Designing an antibody Fv against a putative antidote protein from Tessaracoccus

The target is a putative addiction module antidote protein from Tessaracoccus sp. MC1627, and the sequence used may be one domain of it. The binding site spans a loop near the N-terminus and the helices that follow, mixing exposed aromatic side chains with acidic ones.

Target sequence: MTTKKTEKSTPFDAADYLDGIDDVPSYLEIALEESAEDPTAVPRALGVIARSQNMSELARRVGMSRDGLYKALSDQGNPTWSTVLKVTNALGLRFTLHAA

Starting Fv: VH: QVQLVQSGAEVKKPGASVKVSCKASGYISSLGFSSWVRQAPGQGIEWMGWIFPFNGITNYAQKVQGRVTMTTDRSTSTAYMDLRSLRSDDTAVYYCARTGEPGEPDTGSEYDKIVWGQGTTVTVSS VL: DVVMTQSPLSLPVTLGQPASISCRSSQSLLHSDGNNYLNWFQQRPGQSPRRLIYKASNRDSGVPDRFSGSGSGTDFTLKISRVEAEDVGFYYCMQDTQLPVTFGGGTKVEIK

Co-folded model of the target and the binder:
Amino acid sequence: MTTKKTEKSTPFDAADYLDGIDDVPSYLEIALEESAEDPTAVPRALGVIARSQNMSELARRVGMSRDGLYKALSDQGNPTWSTVLKVTNALGLRFTLHAA
Amino acid sequence: QVQLVQSGAEVKKPGASVKVSCKASGYISSLGFSSWVRQAPGQGIEWMGWIFPFNGITNYAQKVQGRVTMTTDRSTSTAYMDLRSLRSDDTAVYYCARTGEPGEPDTGSEYDKIVWGQGTTVTVSS
Amino acid sequence: DVVMTQSPLSLPVTLGQPASISCRSSQSLLHSDGNNYLNWFQQRPGQSPRRLIYKASNRDSGVPDRFSGSGSGTDFTLKISRVEAEDVGFYYCMQDTQLPVTFGGGTKVEIK
Repeated sequence: MTTKKTEKSTPFDAADYLDGIDDVPSYLEIALEESAEDPTAVPRALGVIARSQNMSELARRVGMSRDGLYKALSDQGNPTWSTVLKVTNALGLRFTLHAA
Repeated sequence: QVQLVQSGAEVKKPGASVKVSCKASGYISSLGFSSWVRQAPGQGIEWMGWIFPFNGITNYAQKVQGRVTMTTDRSTSTAYMDLRSLRSDDTAVYYCARTGEPGEPDTGSEYDKIVWGQGTTVTVSS
Repeated sequence: DVVMTQSPLSLPVTLGQPASISCRSSQSLLHSDGNNYLNWFQQRPGQSPRRLIYKASNRDSGVPDRFSGSGSGTDFTLKISRVEAEDVGFYYCMQDTQLPVTFGGGTKVEIK
């Protein structure tokens, strides 16, 4: 029987420790705060959130393969703005902007 | 390059407590994990536990369970390890480590780098 | 707990010669994702530990290519193709496939 490869994980995968729905927007908000210092923070945080929810279902909803979405939301990914918006919409999240 | 700066050496008596701090000197993600290990004189490395700073979830090694509390303060980028009811076999160098720091593109690792503190010597003697 | 056993405990080497350190785990470190979560750390005298290898065979950033890791399941090896003076110190394997995180007992590499 062929074992299907799953998404990358370790005992230190933050996706395993997001507790409940309120952690999702809070985790992303911190990633947004850090994005000035770290341009990979938001894609990585979305990847963590996606793994904590259901990567296969999220990929289906945004019209991507599971592997494609996984790579786009990895620390090595550079997702398009369109991809980011599709993922956040699928997670029920919305960006808001504030003047400095 | 980011560094973790730990608090200075401590000399304690059995039964006392010690609280070691570990402050980042630059940017390090608060969305990763903060870990603590120790190394008794002439001995190997012993894992003490870790904390997920985002929501405070902890995992402690059985040997120190009940005597250790790990906390973080995101606003100051500082992690703390409080070890209570000290015994002579708690004499060690204590190290903090942070994971989840952003790495170079195309490395292929979720854990691009581990950053270590310089160590804090805690001596417990009667 | 996963017990990590290293051999040898002491490894005297001649500069320029290869060195090999073995690490065995009491349980398989092969995760369902196909990776072995086995790490190698170096600790030079008076310094903090430094990760050399993650996921059994991947060199960490900035680690010289004379260091290589191999193995799967329960048997793992760290090799240094040509030992340099700066390689003196202790080497530890560590598993983070499951909690608690556990380290091997260490291998002292020294120049004879």

Binder residues carry H: for the heavy chain or L: for the light chain, target residues have no prefix, and numbering is sequential along each chain. Nothing here was measured: all structures and outcomes are computed predictions.

At the start, heavy-chain aromatics lie against Phe12, Tyr17, Leu18 and Tyr27, CDR-H1 hydrogen-bonds to Glu34, and the light chain meets the N-terminal loop. Each design is made from the running best, initially this Fv, and compared with it.

The first edit is H:Ser29Gln in CDR-H1, where the serine hydrogen-bonds to Glu34. Predicted affinity falls. The glutamine only grazes Glu34, and H:Tyr27 loses its own bond to that residue. The longer side chain probably cannot place its donor where the short hydroxyl sits.

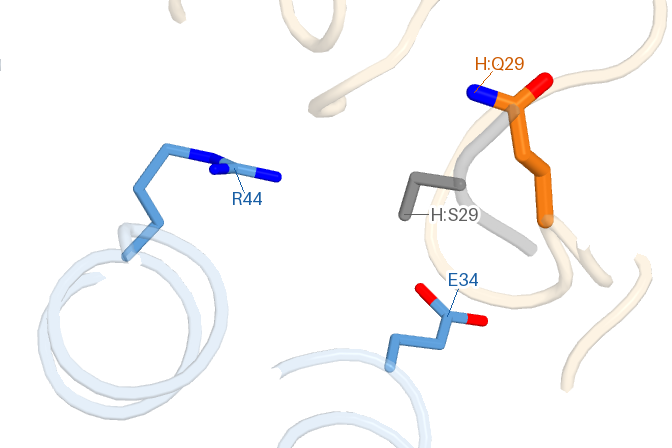
H:Ser29Gln near Glu34 and Arg44, with the old side chain in gray, the new one in orange and target residues in blue. The close-ups each come from a single predicted structure, whose polar contacts are dashed; the text goes by what most predictions agree on, which may be fewer bonds.

H:Gly108Asn adds a side chain at a CDR-H3 position with no lasting target contact. Predicted binding is essentially unchanged. The asparagine finds no partner either, and the starting Fv remains the running best.

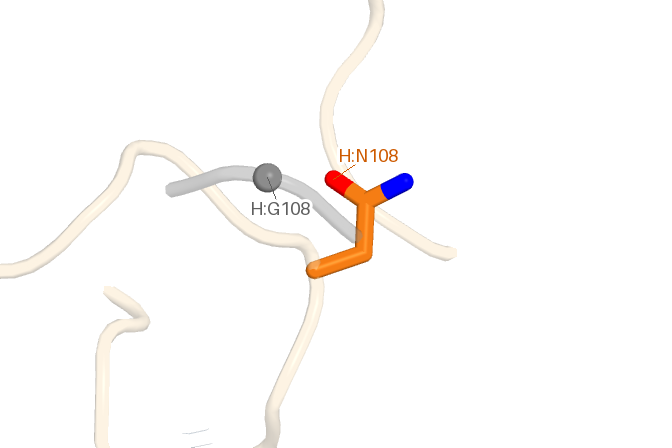
H:Gly108Asn, with the old binder laid onto the new pose and no target residue near enough to draw.

H:Ser30Lys and H:Asp106Arg come together. The serine bonds to Glu34 through both backbone and side chain, while the CDR-H3 aspartate brushes Gln76. The pair is predicted to be tolerated, without gain, and is not kept. The lysine retains the backbone bond and rests on Ile30, and the arginine lies against Arg44. This packing may offset the loss of the serine's side-chain bond, H:Tyr27's hold on Asp38 and H:Leu31's bond to Tyr27.

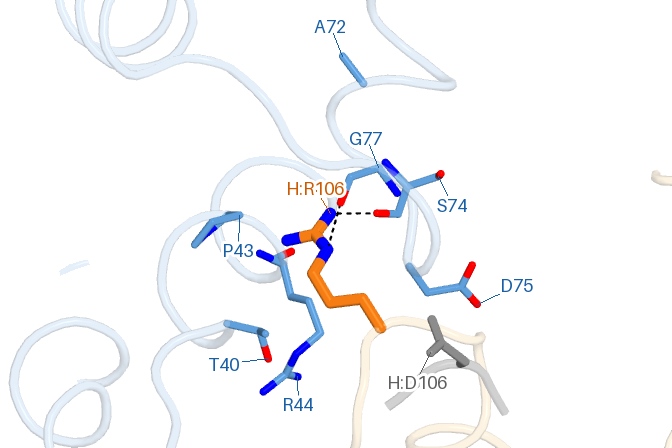
H:Asp106Arg near Thr40, Arg44 and Asp75, with the old binder laid onto the new pose.

L:Ser32Thr alters a CDR-L1 residue that does not steadily reach the target. The calculation rates it about level with the running best, which stays. The threonine skims Lys8 and L:His31 gains a bond to the Lys8 backbone, apparently too peripheral a change to matter.

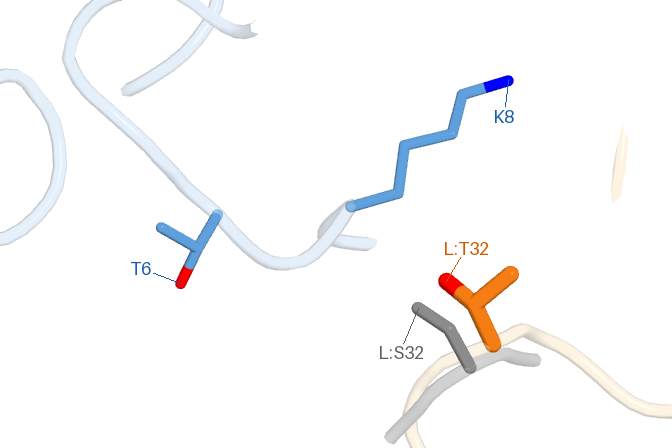
L:Ser32Thr beside Thr6 and Lys8.

The next design combines H:Thr99Ile and H:Asp112His in CDR-H3 with L:Leu99Trp in CDR-L3. The threonine has no steady contact, the aspartate grazes Asp75, and the leucine rests on Pro11. Predicted binding is stronger, and this becomes the running best. All the new side chains pack against Phe12, while L:Asp96 and L:Val101 let go of it. The histidine also bonds to its backbone, and the tryptophan covers Pro11 and bonds to Tyr17. Enclosing an exposed phenyl ring in larger, less polar groups plausibly explains the gain, though no single edit can claim it.

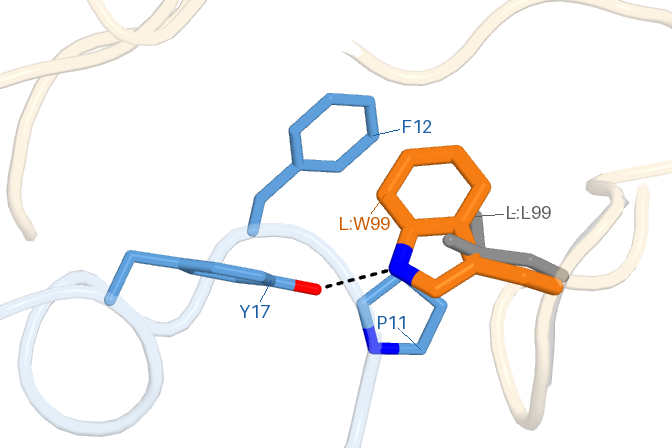
L:Leu99Trp with Pro11, Phe12 and Tyr17.

H:Ser30Asp replaces the serine bonded to Glu34, and H:Ile57Leu changes a CDR-H2 residue lying on Tyr17. The design comes out behind in the prediction. The leucine still meets Tyr17, but the aspartate keeps only the backbone bond and brings a negative charge close to Glu34. The pose shifts, and H:Asn55 loses its bond to Asp23. Repulsion is a likely cause, especially as the design with lysine here held level, but the leucine may contribute.

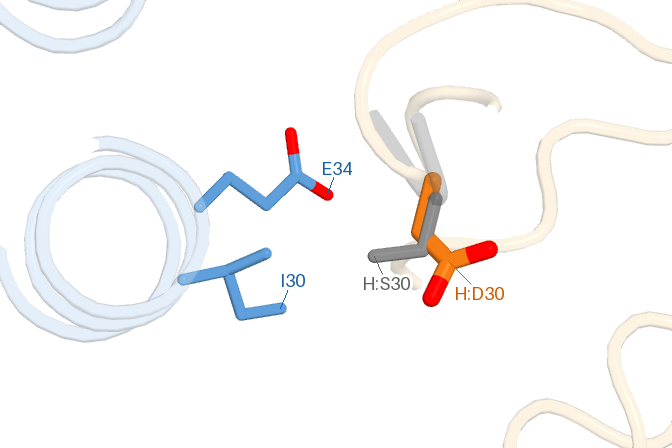
H:Ser30Asp next to Ile30 and Glu34.

H:His112Ala trims away the histidine that packs on Phe12 and bonds to its backbone. Predicted affinity hardly moves, and the running best keeps the histidine. The alanine makes no steady contact, so the histidine's interactions seem dispensable. The earlier gain more likely came from H:Ile99, L:Trp99 or removal of the aspartate.

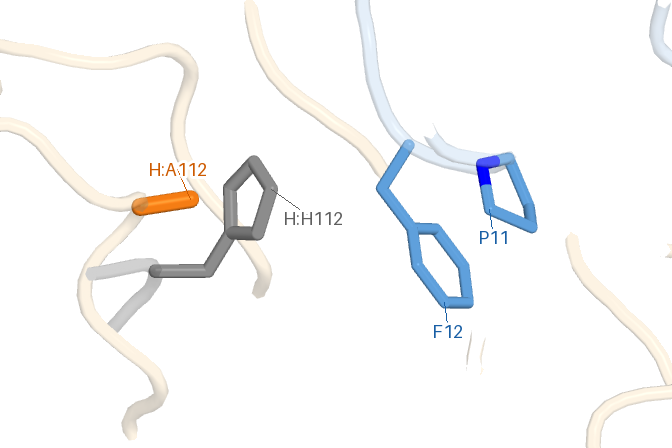
H:His112Ala near Pro11 and Phe12.

H:Pro102Tyr replaces a CDR-H3 proline that only brushes Arg44 and Asp75. The edit is predicted to be advantageous and joins the running best. The tyrosine itself just skims Phe12, Asp13 and Arg51. However, neighboring H:Glu101 gains a salt bridge to Arg44 and a backbone-to-backbone bond with Ala14, and H:Ser29 now also bonds to Arg44. The benefit is probably indirect, with the loop settling differently once the proline's constraint is gone.

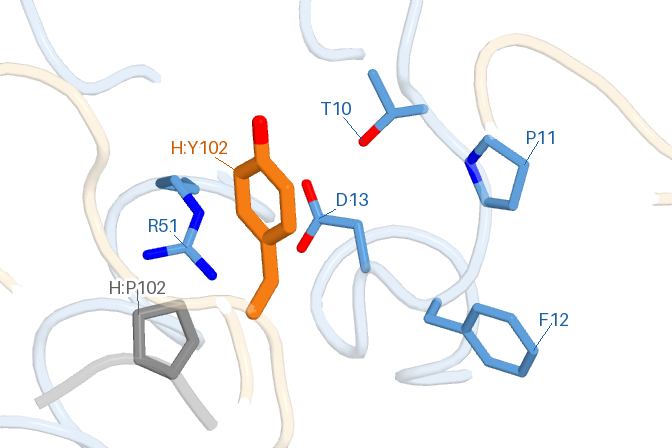
H:Pro102Tyr near Phe12, Asp13 and Arg51, with the old binder laid onto the new pose.

H:Leu31Tyr changes a CDR-H1 leucine that nestles against Tyr27, Ile30 and Ala31 and bonds to Tyr27 through its backbone. The calculation disfavors it. The tyrosine keeps that packing and bonds to the backbone of Tyr27 and Ala31, but H:Phe52 loses Leu18 and Tyr27, and H:Glu101 loses Ala14. The ring seems to fit at its neighbors' expense.

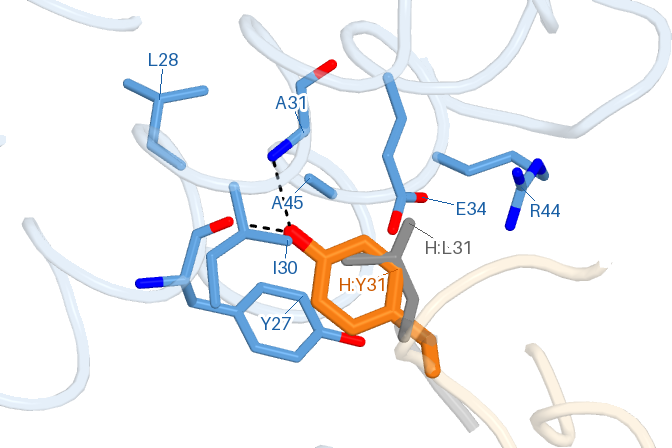
H:Leu31Tyr among Tyr27, Ile30, Ala31 and Arg44.

H:Ser29Val, H:Leu31Met and L:Thr97Ile are tried together. The serine bonds to Glu34 and Arg44, the leucine sits on the Tyr27 helix, and the CDR-L3 threonine grazes Pro11. Predicted binding is weaker. The valine makes no steady contact, and H:Tyr27 loses its bonds to Glu34 and Asp38. The methionine leaves Ile30 and extends to Ala41, Arg44 and Ala45, while the isoleucine merely skims the N-terminal loop. The weakened polar network is a plausible cause, though the edits cannot be separated.

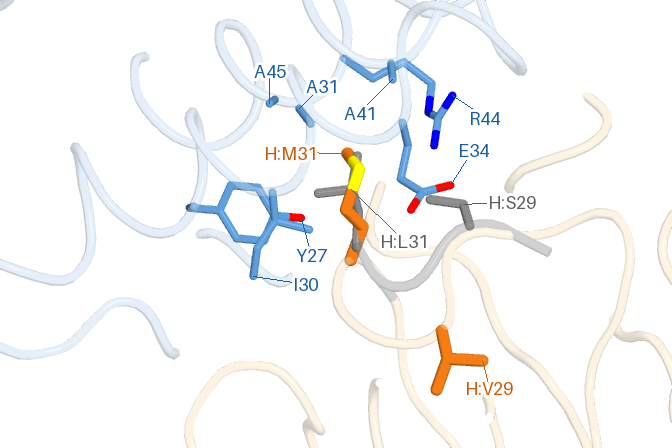
H:Leu31Met and H:Ser29Val with Tyr27, Ala31, Glu34 and Arg44.

H:Leu31Ala shortens the same leucine, and H:Gly108Glu adds a charge where the glycine has no contact. Predicted affinity falls sharply. The alanine reaches only Tyr27, the glutamate finds no partner, and the contacts of H:Ser29 with Glu34, H:Phe52 with Tyr27 and H:Glu101 with Ala14 disappear. Since asparagine was tolerated at H:108, lost leucine packing is the likelier cause, although the added charge is not tested alone.

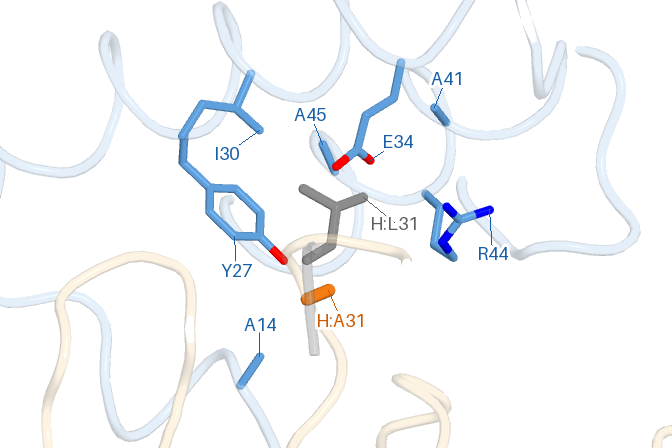
H:Leu31Ala facing Tyr27, Ile30 and Glu34.

L:Tyr37Gln replaces a CDR-L1 ring that lies on Thr10. The edit is predicted to be tolerated but brings no gain, so the tyrosine stays. The glutamine scarcely reaches Thr10, suggesting that this edge contact contributes little.

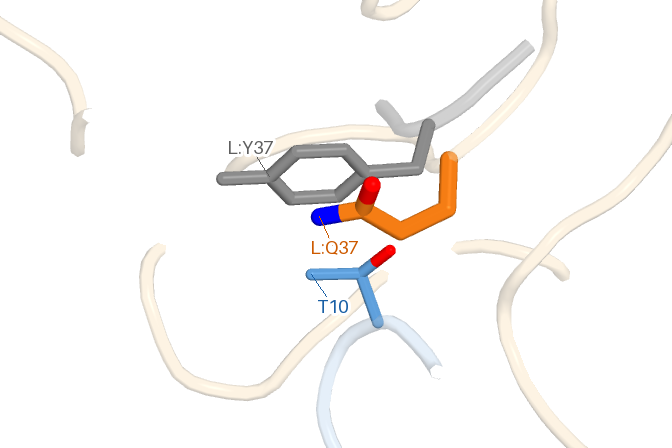
L:Tyr37Gln beside Thr10.

Another design joins H:Leu31Phe, H:Phe33Ile and L:His31Gln. Besides the leucine on the Tyr27 helix, it changes a phenylalanine spanning Phe12, Asp13, Ala14 and Tyr17, and a histidine that touches Thr10 and bonds to the Lys8 backbone. It comes out behind in the prediction. The new phenylalanine reaches toward Arg44 and Ala45, the isoleucine retains only Phe12, and the glutamine has no steady contact. The pose shifts, and H:Tyr27 and H:Ser29 lose their bonds to Glu34. New backbone bonds from CDR-H3 to Phe12 apparently do not compensate.

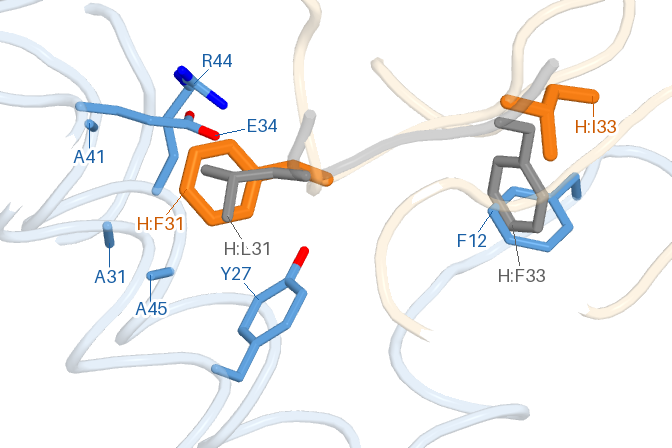
H:Leu31Phe and H:Phe33Ile with Phe12, Tyr27, Glu34 and Arg44.

H:Phe33Arg, H:Trp50Leu and L:His31Tyr change that same phenylalanine and histidine, along with a CDR-H2 tryptophan lying on Phe12 and Tyr17. The combination is predicted to be severely damaging. The arginine meets only Phe12, the leucine only Tyr17, and the tyrosine rests on Thr10 and Pro11 without the bond to Lys8. The pose moves, and H:Phe52 loses Leu18. Stripping rings from this greasy patch while adding a charge probably costs the most, though no edit is isolated.

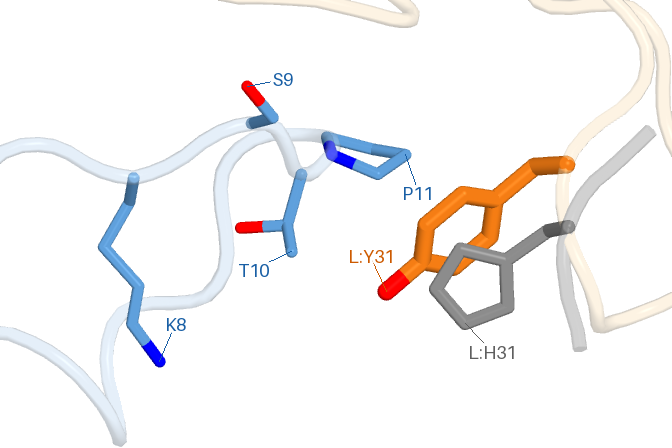
L:His31Tyr along Lys8, Ser9, Thr10 and Pro11.

H:Pro53Leu alters a CDR-H2 residue with no steady contact, and H:Gly100Pro a CDR-H3 residue that grazes Phe12. Predicted affinity rises, and both edits enter the running best. Neither new residue gains a contact. Elsewhere, H:Tyr102 settles on Arg51 and H:Tyr111 on Asp38 and Pro39, while H:His112 leaves Phe12. The proline may steady CDR-H3 in a useful shape, but the contacts do not show which edit is responsible.

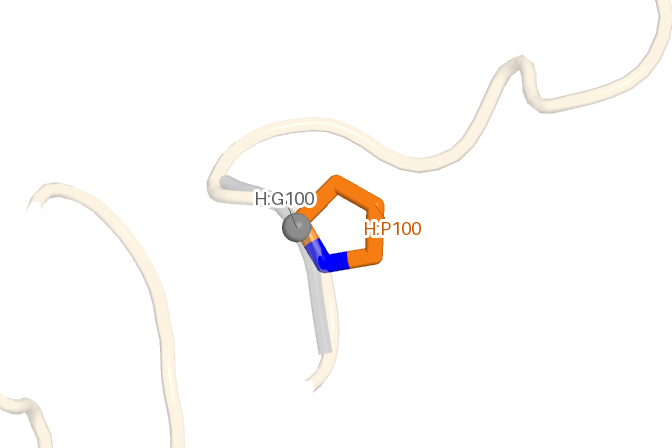
H:Gly100Pro, with no target residue close enough to be drawn.

H:Ser29Gly and H:Asn55Gly are combined with L:Asp33Glu. The serine bonds to Glu34 and Arg44, the CDR-H2 asparagine to Asp23 and the Tyr17 backbone, and the CDR-L1 aspartate has no steady partner. The design is disfavored by the calculation. The glycines make none of those bonds, the glutamate only brushes Ser9, and H:Phe52 slips off Tyr27. The missing polar side chains likely outweigh a new bond from H:Glu104 to Tyr70.

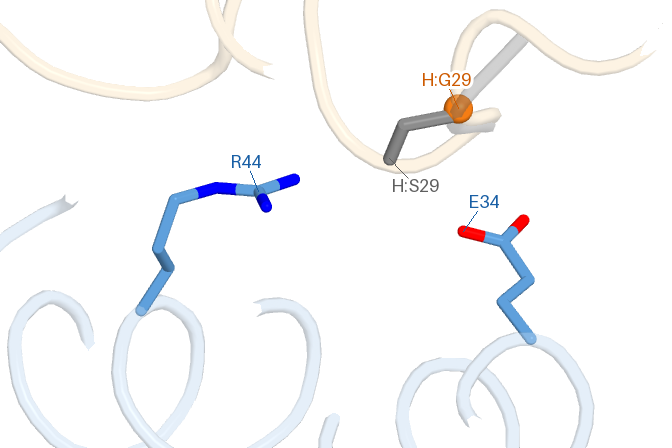
H:Ser29Gly near Glu34 and Arg44.

H:Leu31Glu changes the leucine on Tyr27, Ile30 and Ala31, and L:Gln98Val a CDR-L3 residue with no steady contact. Predicted binding is much weaker. The glutamate keeps the leucine's contacts and adds a bond to the Ala31 backbone, the valine grazes Pro11, and H:Ser29 loses its bond to Glu34. Burying a carboxylate on a largely nonpolar surface near Glu34 probably costs more than the added bond repays, though the valine's share is unknown.

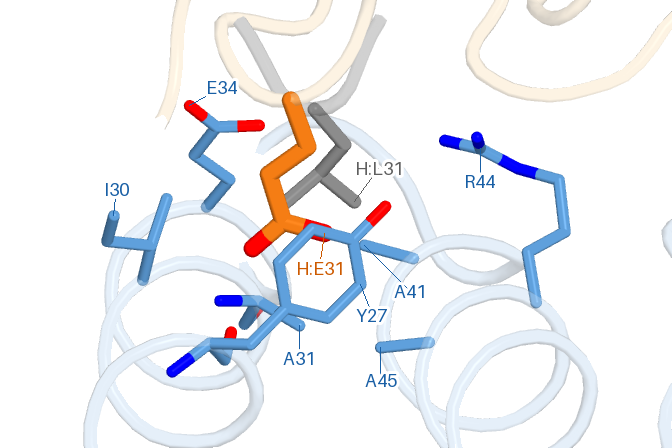
H:Leu31Glu among Tyr27, Ile30, Ala31 and Glu34.

The best design overall carries H:Pro53Leu, H:Thr99Ile, H:Gly100Pro, H:Pro102Tyr, H:Asp112His and L:Leu99Trp. Its predicted binding is far stronger than that of the starting Fv, and its interface is modelled with confidence.

Final Fv: VH: QVQLVQSGAEVKKPGASVKVSCKASGYISSLGFSSWVRQAPGQGIEWMGWIFLFNGITNYAQKVQGRVTMTTDRSTSTAYMDLRSLRSDDTAVYYCARIPEYGEPDTGSEYHKIVWGQGTTVTVSS VL: DVVMTQSPLSLPVTLGQPASISCRSSQSLLHSDGNNYLNWFQQRPGQSPRRLIYKASNRDSGVPDRFSGSGSGTDFTLKISRVEAEDVGFYYCMQDTQWPVTFGGGTKVEIK

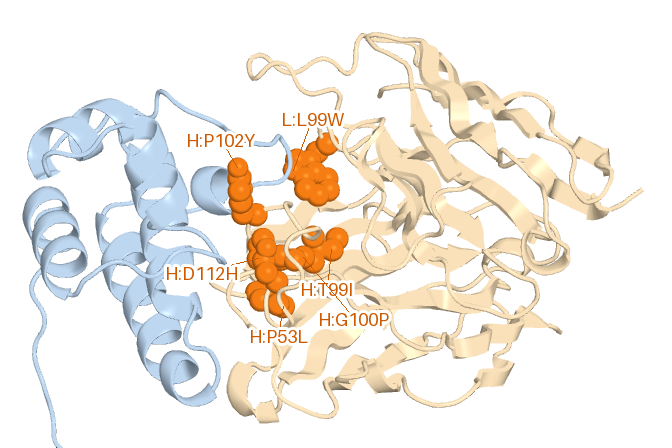
The final complex, with the target in pale blue, the binder in pale orange and side chains that differ from the start as orange spheres.

The predictions favor a large nonpolar surface against Phe12, Tyr17, Leu18 and Tyr27, supplied by aromatics at H:33, H:50, H:52 and H:54, with H:Ile99 and L:Trp99 closing around Phe12. At H:31 they favor leucine, since every design with a smaller, aromatic, longer or charged residue there falls behind.

Around this core, they favor short polar side chains: serines at H:29 and H:30 facing Glu34, alongside H:Tyr27, and asparagine at H:55 facing Asp23. In CDR-H3 they favor the loop containing H:Pro100 and H:Tyr102, in which H:Glu101 pairs with Arg44. Positions H:108, H:112, L:32 and L:37 appear forgiving of the single edits tried.

The changes to avoid, on these predictions, are acidic side chains near Glu34, removal of the rings around Phe12 and Tyr17, and edits that gain a local contact while loosening the neighbors' hold on Tyr27 or Glu34.